# Stepwise changes to a minibinder against an Undibacterium tetratricopeptide repeat protein

The binder covers a surface of helices and loops near the C-terminus of its target, a tetratricopeptide repeat protein from Undibacterium sp. TS12. The starting design has 66 residues and meets this surface with its second and third helices. All structures here, and every gain or loss in binding, are computed rather than measured.

Target sequence, possibly one domain of the protein: MISLQINSQSQFMNNSEQNDLLQKSRTKVEAGSCRAAYKILVPLIKAKCPEALYLYSTFSFLRKETDEDFEQRSVNLLTETANLGHPEALHRLGVKYDAEDFFVKDLVNASNLFKRAEKSGNSKAKALYGLDLFYGSNGVPQDKTLGIEFLRQAVDDNGDVTAYDLNTISLLVLGE

Starting binder: SYEELAKEVVAYLKSLPKEELKEAFRQITPLFVELVKNAKSDEETNDIIRNYLLIAAEFLEIYENK

Structure prediction before any mutation:
């Protein structure tokens, strides 16, 4: 039926032209051309494309935007994007709640965001949620066997592994 | 290879009594941090971290079973 096909095509990342614009914008960000990247993103941001909201959360280019202003915009965009189910946004927002960068630390909320990101296929969130399972931490009922299995699955995934440092992971593995 | 390194580390952990396992794992972490710092590509970084996570999973299983 046409409505089901339209709904599938209207989800973010299901339009070939949107994907082309997103790739061009990523290339501009990597080259340091952040103003040009933003101009490409504007119509996608207005359309609430989750990948565009996520990408705009990662850079700042206006001299008037202080570090504090950027962090607030980033958190707002990550929150909106995570509410749309974006796996990397869920993970990044969980990291912010866990690290107390400018939030009150909230380990239960961080664990819930990691669980949601795990279900969406994020390898690092799978490892972090697996550690909560192993120790029964942050409101998660303990399941040591599943916790170890999630760590092993994170090893098998080809996800981005550079978002967390190993010193932080080490403390979590040791239960400290 | 990093896979071979991880197998050697896991074998070392298996050789230890339970009360030494946490400190041994704690000492392994800075070695992998240094490997990541010296990695020359994202592919190498991925390989190092994948094998660190493998060691972490094996450590937890060894620790629970001793």
């Amino acid at each position: 039926m046409i409505s089901l096909q339209i709904n599938s095509q209207s989800q973010f990342m299901n339009n070939s032209e949107q994907n082309d614009l997103l790739q061009k914008s990523r290339t501009k960000v990597e080259a340091g051309s952040c103003r040009a990247a933003y101009k490409i993103l504007v119509p996608l941001i207005k359309a609430k494309c989750p990948e565009a909201l996520y990408l705009y959360s990662t850079f700042s280019f206006l001299r008037k935007e202080t570090d504090e202003d950027f962090e607030q915009r980033s958190v707002n965009l990550l929150t909106e994007t995570a509410n749309l189910g974006h796996p990397e946004a869920l993970h990044r927002l969980g990291v912010k709640y866990d690290a107390e960068d400018f939030f009150v630390k909230d380990l239960v909320n961080a664990s819930n965001l990691f669980k949601r990101a795990e279900k969406s296929g994020n390898s690092k969130a799978k490892a972090l949620y697996g550690l909560d399972l192993f120790y029964g931490s942050n409101g998660v009922p303990q399941d040591k066997t599943l916790g170890i299995e999630f760590l092993r699955q994170a090893v098998d995934d080809n996800g981005d592994v550079t978002a967390y440092d190993l010193n932080t992971i080490s403390l979590l593995v040791l239960g400290e | 290879s990093y896979e071979e390194l991880a197998k050697e580390v896991v074998a070392y952990l298996k050789s230890l009594p339970k009360e030494e396992l946490k400190e041994a794992f704690r000492q392994i972490t800075p070695l992998f941090v240094e490997l990541v710092k010296n990695a020359k590509s994202d592919e190498e970084t991925n390989d190092i971290i994948r094998n660190y996570l493998l060691i972490a999973a094996e450590f937890l299983e060894i620790y629970e079973n001793k």

Each step changes the parent sequence, meaning the best binder so far, and is compared with it.

## Step 1: A56K, F59W, L60F, E64V

In binder helix 3, Ala56, Phe59 and Leu60 converge on target Val173. Phe59 also meets target Leu174, Leu60 meets Phe134 and Ile148, and Glu64 lies against target Phe134 while pairing with Lys144. Predicted affinity falls sharply. No reliable binding arrangement emerges, perhaps because larger side chains crowd the hydrophobic patch while a salt bridge is removed.

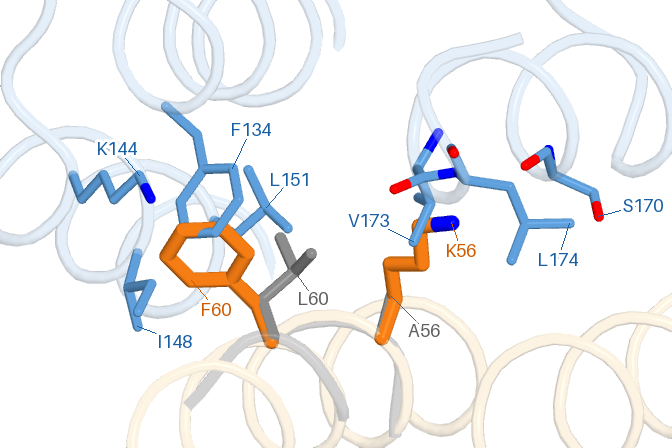
L60F and A56K overlaid on the parent's pose near target Phe134, Ile148 and Val173, with old side chains gray, new ones orange and target residues blue. Here and below, any dashes link polar atoms that lie close in one sampled model; only those that persist from model to model count as bonds in the text.

## Step 2: R26H, N46L, A57M, E61Q

Binder Arg26 and Glu61 form salt bridges with target Glu176 and Arg152, respectively. Binder Ala57 rests on target Leu151, and Asn46 grazes the loop at Gly159 and Val161. The changes are predicted to be severely damaging. The model cannot place this variant with confidence, and weaker charge pairing is one plausible cause.

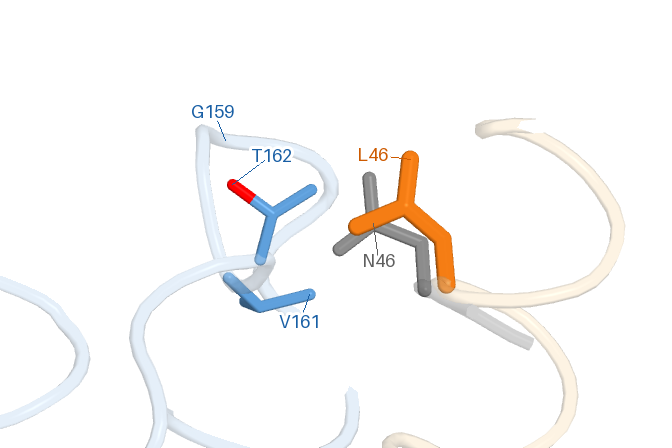
N46L beside target Gly159, Val161 and Thr162.

## Step 3: T29K, Y52M, E58N

Binder Thr29 hydrogen-bonds to target Ser170, Tyr52 covers target Leu166, and Glu58 pairs with target Arg152. Predicted affinity decreases. Lys29 bonds to target Asn167 instead, Met52 still meets Leu166, and Asn58 offers Arg152 only a neutral hydrogen bond. Binder Val33 and Ile49 also leave Leu166, so both charge pairing and packing may suffer, despite gains elsewhere.

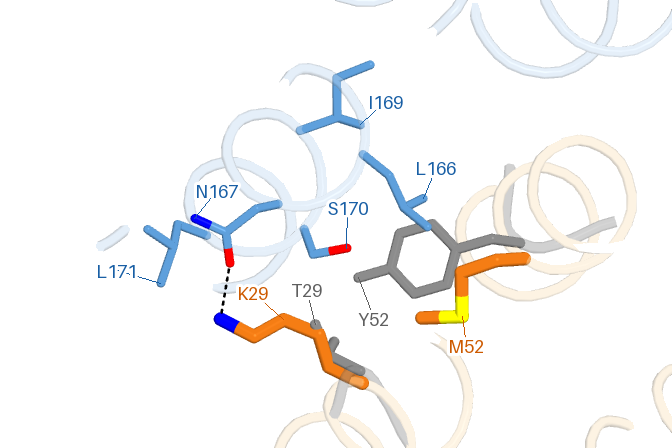
T29K and Y52M near target Leu166, Asn167 and Ser170.

## Step 4: V36E, L60V, E61Y

Binder Val36 skims target Leu166, Leu60 spans target Phe134, Ile148 and Val173, and Glu61 pairs with target Arg152. This variant is less likely to bind, by the model. Glu36 remains marginal, while the shorter Val60 retains only Phe134. Tyr61 picks up Ile148 but gives up the salt bridge, apparently a poor exchange.

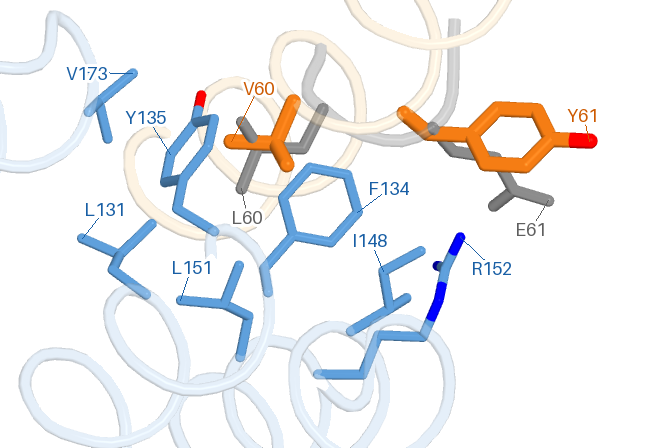
L60V and E61Y near target Phe134, Ile148, Arg152 and Val173.

## Step 5: R26Y, V33I, Y52F, L60V

Binder Arg26 contacts target Leu174 and Glu176, Val33 and Tyr52 share target Leu166, and Leu60 occupies the patch around target Phe134. The set is predicted to destabilize the complex greatly. With no dependable structure, losing arginine's charge and leucine's reach is only a candidate explanation.

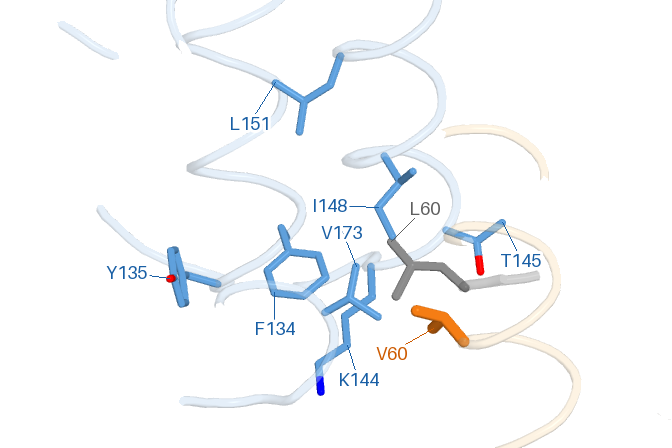
L60V among target Phe134, Ile148 and Val173.

## Step 6: K22R, A56F, E64M

Binder Lys22 hydrogen-bonds to the backbone of target Leu174, Ala56 touches target Val173, and Glu64 pairs with target Lys144. Predicted affinity falls steeply, and the binder's placement becomes uncertain. As in step 1, position 56 grows and position 64 loses its charge, and either could be responsible.

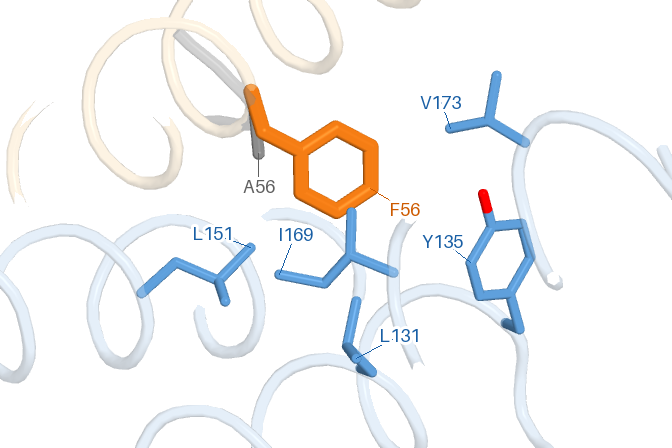
A56F near target Leu151, Ile169 and Val173.

## Step 7: K22L, V33L, L53F, E64D

Binder Lys22 bonds to target Leu174, Val33 meets target Leu166, Leu53 brushes target Val155 and Ile169, and Glu64 pairs with target Lys144. The combination is predicted to be damaging. Yet Leu33 adds target Ala163, Phe53 settles against target Val155, Val161 and Ile169, and Asp64 keeps the salt bridge. Leu22 cannot make the lysine's hydrogen bond, and binder Ala56 leaves target Val173, losses that may outweigh the added packing.

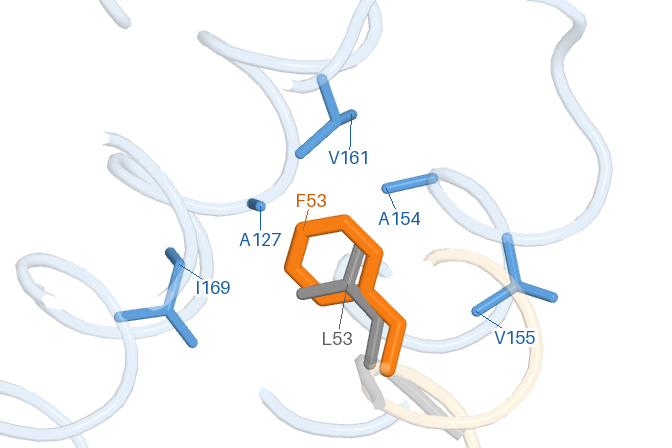
L53F beside target Val155, Val161 and Ile169.

## Step 8: K22R, F25W, T29A, R50L

Binder Lys22, Thr29 and Arg50 hydrogen-bond to target Leu174, Ser170 and Val155, respectively, while Phe25 covers target Val173 and Leu174. By the model, binding becomes far less likely, and no trustworthy complex results. Alanine and leucine side chains cannot hydrogen-bond, and tryptophan may be too bulky here.

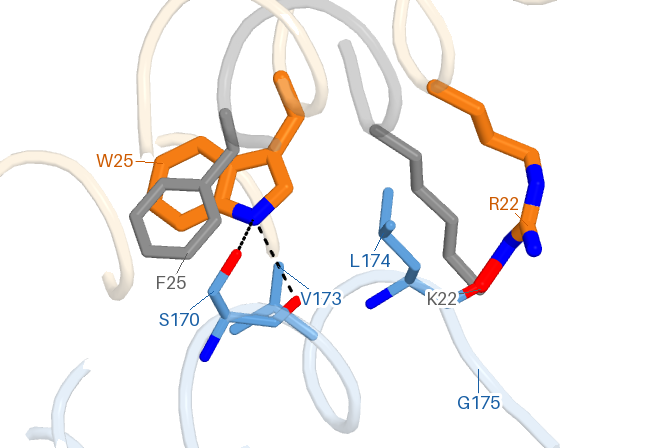
F25W and K22R near target Ser170, Val173 and Leu174.

## Step 9: A6R, Y12F, I49V

Binder Ala6 and Tyr12, in helix 1, make no lasting contact with the target, whereas Ile49 meets target Val161 and Leu166. Predicted affinity rises, and this variant becomes the parent sequence. Val49 keeps both partners and adds target Tyr164, while binder Phe25 gains target Ser170 and Leu53 gains Val155. The smaller valine may allow closer seating, though Arg6 and Phe12, still outside the interface, could act through the fold.

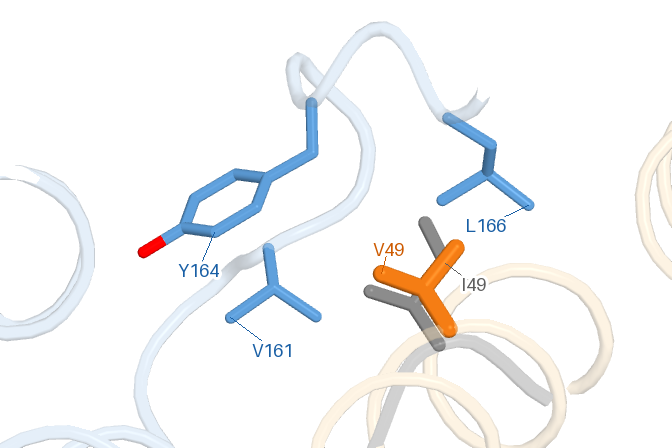
I49V beside target Val161, Tyr164 and Leu166.

## Step 10: L53W, L60E, E64W

Binder Leu53 now meets target Val155 and Tyr164, Leu60 fills the hydrophobic patch at target Phe134, and Glu64 pairs with target Lys144. These changes are predicted to destabilize the complex. The binder docks differently, with Trp53 near target Ala127 and Leu128, Glu60 paired with target Lys124 but close to the like-charged Asp160, and Trp64 far away at target Thr58. A carboxylate probably suits the original patch poorly.

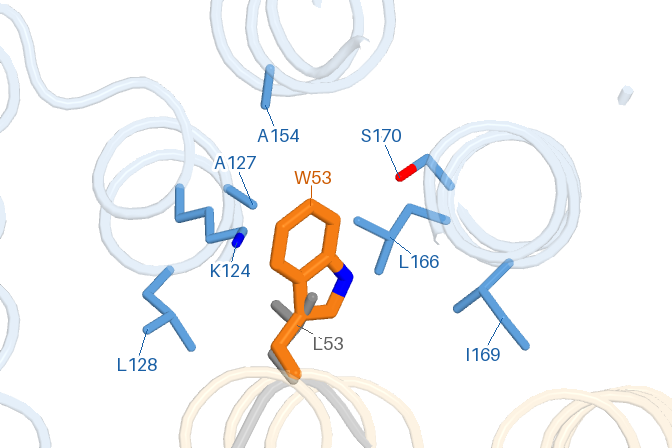
L53W near target Lys124, Ala127, Leu128 and Leu166, with the old binder overlaid on the new pose.

## Step 11: Y52R, L53I, E64K

Binder Tyr52 covers target Leu166, Leu53 touches target Val155 and Tyr164, and Glu64 pairs with target Lys144. A large decrease in predicted affinity follows, leaving the docking unresolved. In the parent's arrangement, Lys64 would face a like charge and Arg52 a hydrophobic partner, both probably unfavorable.

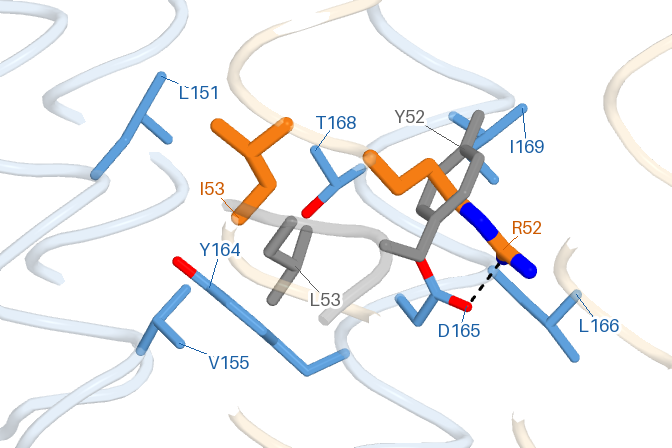
L53I and Y52R near target Val155, Tyr164 and Leu166.

## Step 12: E20D, Y52F, L54I

Binder Glu20 lies outside the interface, Tyr52 rests on target Leu166, and Leu54 on target Val155. Predicted affinity falls. Phe52 and Ile54 keep the same partners and Asp20 gains none, so the contacts do not explain the decline.

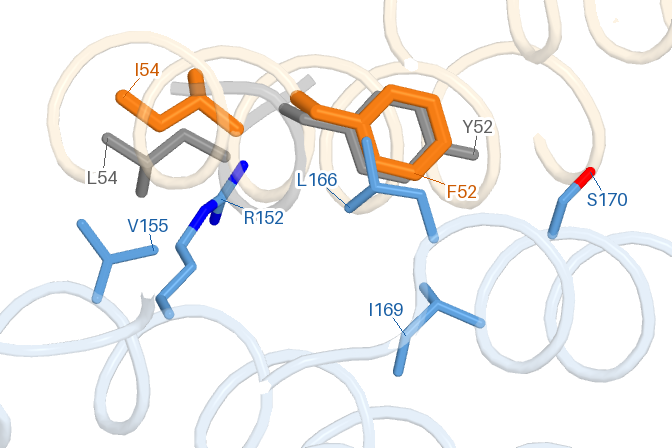
Y52F and L54I near target Val155 and Leu166.

## Step 13: K22I, Y52I, A57M, E64D

Binder Lys22, Tyr52, Ala57 and Glu64 engage target Leu174, Leu166, Leu151 and Lys144, respectively. Together the changes are predicted to be highly damaging, and the model finds no convincing fit. A57M also features in step 2, suggesting, without isolating the effect, that space beside Leu151 is limited.

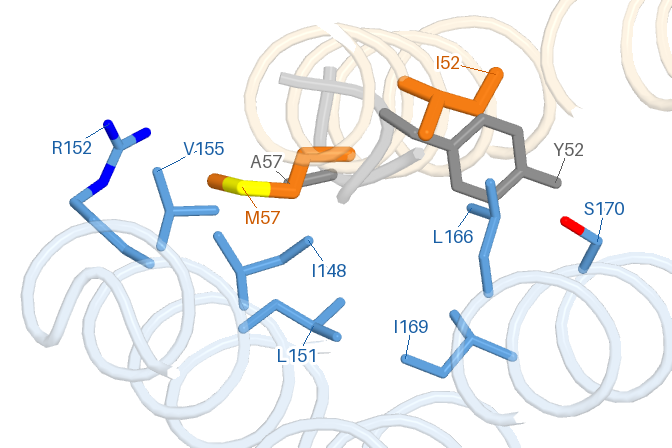
A57M and Y52I near target Leu151 and Leu166.

## Step 14: V9I, A11E, L31E, D42T

Binder Val9 and Ala11 in helix 1 and Leu31 in helix 2 have no persistent target partner, and Asp42 in helix 3 only skims target Thr162. Predicted affinity increases greatly, making this the new parent sequence. Thr42 and binder Thr45 now lie against target Gly159, and binder Asn46 trades its backbone hydrogen bond with target Val161 for bonds to Asp157 and Asn158. Removing a negative charge near this aspartate-rich loop may allow a better fit. Ile9, Glu11 and Glu31 remain outside the interface but could contribute indirectly.

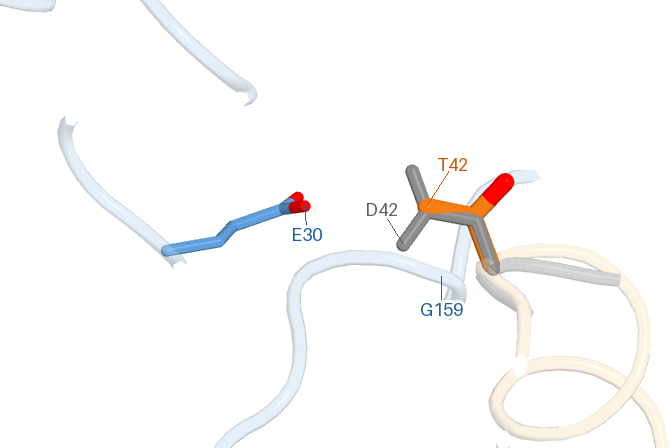
D42T with target Gly159 and Glu30, the old binder overlaid on the new pose.

## Step 15: K22S, F25I, E58S, E64A

Binder Lys22 and Phe25 hold target Leu174, while Glu58 and Glu64 pair with target Arg152 and Lys144. The variant is much less likely to bind, by the model, and its position is ill-defined. Smaller side chains at both ends of the interface probably sacrifice packing along with the salt bridges.

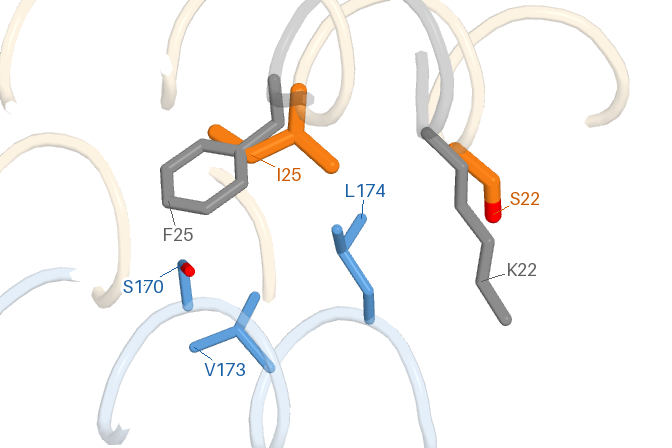
F25I and K22S near target Ser170, Val173 and Leu174.

## Step 16: K22R, T42I, T45S, L54M

Binder Lys22 bonds to target Leu174, Thr42 and Thr45 flank target Gly159, and Leu54 now leans on target Arg152. Predicted affinity falls markedly. Arg22 keeps the hydrogen bond and adds a salt bridge to target Glu176, and Met54 moves to target Val155. However, Ile42 and Ser45 leave Gly159, and binder Asn46 shifts from target Asp157 and Asn158 to Val161 and Thr162. This reversal supports the idea that the loop contacts from step 14 matter.

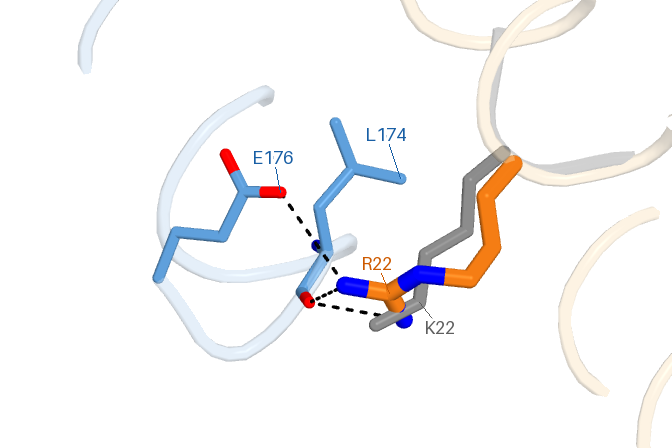
K22R beside target Leu174 and Glu176.

## Step 17: F25Y, R26K, Y52F, L54Q

Binder Phe25 covers target Val173 and Leu174, Arg26 pairs with target Glu176, Tyr52 meets target Leu166, and Leu54 meets target Arg152. Strong destabilization of the complex is predicted. No credible docking is available to show why, although Tyr25 and Gln54 bring polar groups to positions that made nonpolar contacts.

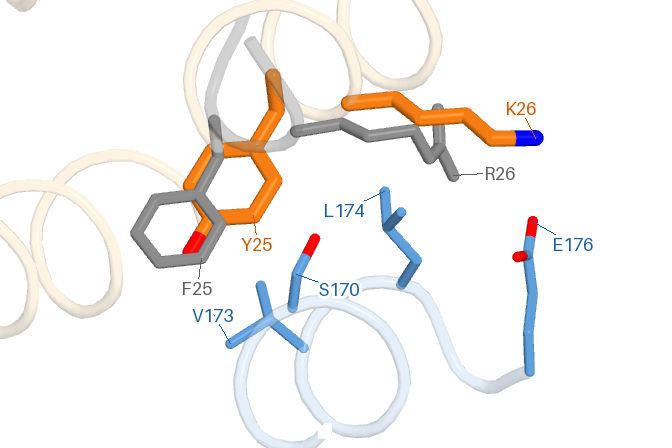
F25Y and R26K near target Val173, Leu174 and Glu176.

## The resulting binder

The best design comes from step 14 and carries A6R, V9I, A11E, Y12F, L31E, D42T and I49V. Its predicted affinity is far above that of the start, and its interface is modelled with confidence.

Final binder: SYEELRKEIVEFLKSLPKEELKEAFRQITPEFVELVKNAKSTEETNDIVRNYLLIAAEFLEIYENK

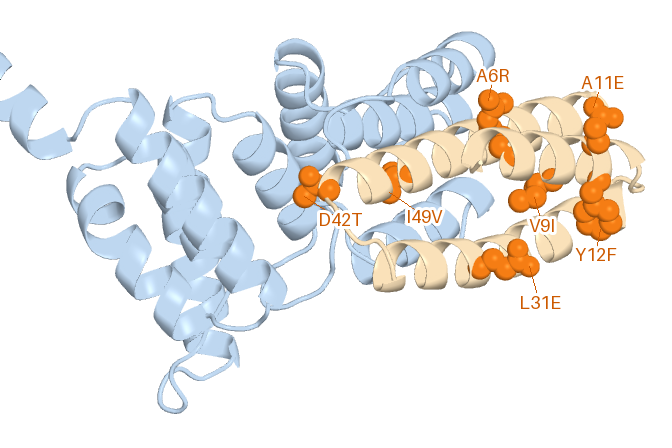
The final complex, with the target pale blue, the binder pale orange and side chains that differ from the start as orange spheres.

## What the target asks of a binder

Because changes always come in groups, individual preferences remain inferences. The predictions favor a hydrophobic center, with binder Phe25 and Phe59 on target Val173 and Leu174, Leu60 across target Phe134, Ile148 and Val173, and Val33, Val49 and Tyr52 around target Leu166. Small alanines suit binder positions 56 and 57, facing target Val173 and Leu151.

Around this center, they favor complementary charges: binder Glu58 and Glu61 for target Arg152, Glu64 for target Lys144, and Arg26 for target Glu176. Binder Lys22 and Thr29 supply hydrogen bonds to the target's Leu174 backbone and Ser170. At the target loop, the preferred arrangement has binder Thr42 and Thr45 against Gly159 and Asn46 bonded to the backbone of Asp157 and Asn158.

The predictions argue against enlarging the alanines, shortening or charging Leu60, removing salt bridges, or disturbing the loop contacts. Even conservative changes to the central aromatics appear only in variants with lower predicted affinity, and extra contacts alone do not ensure a gain.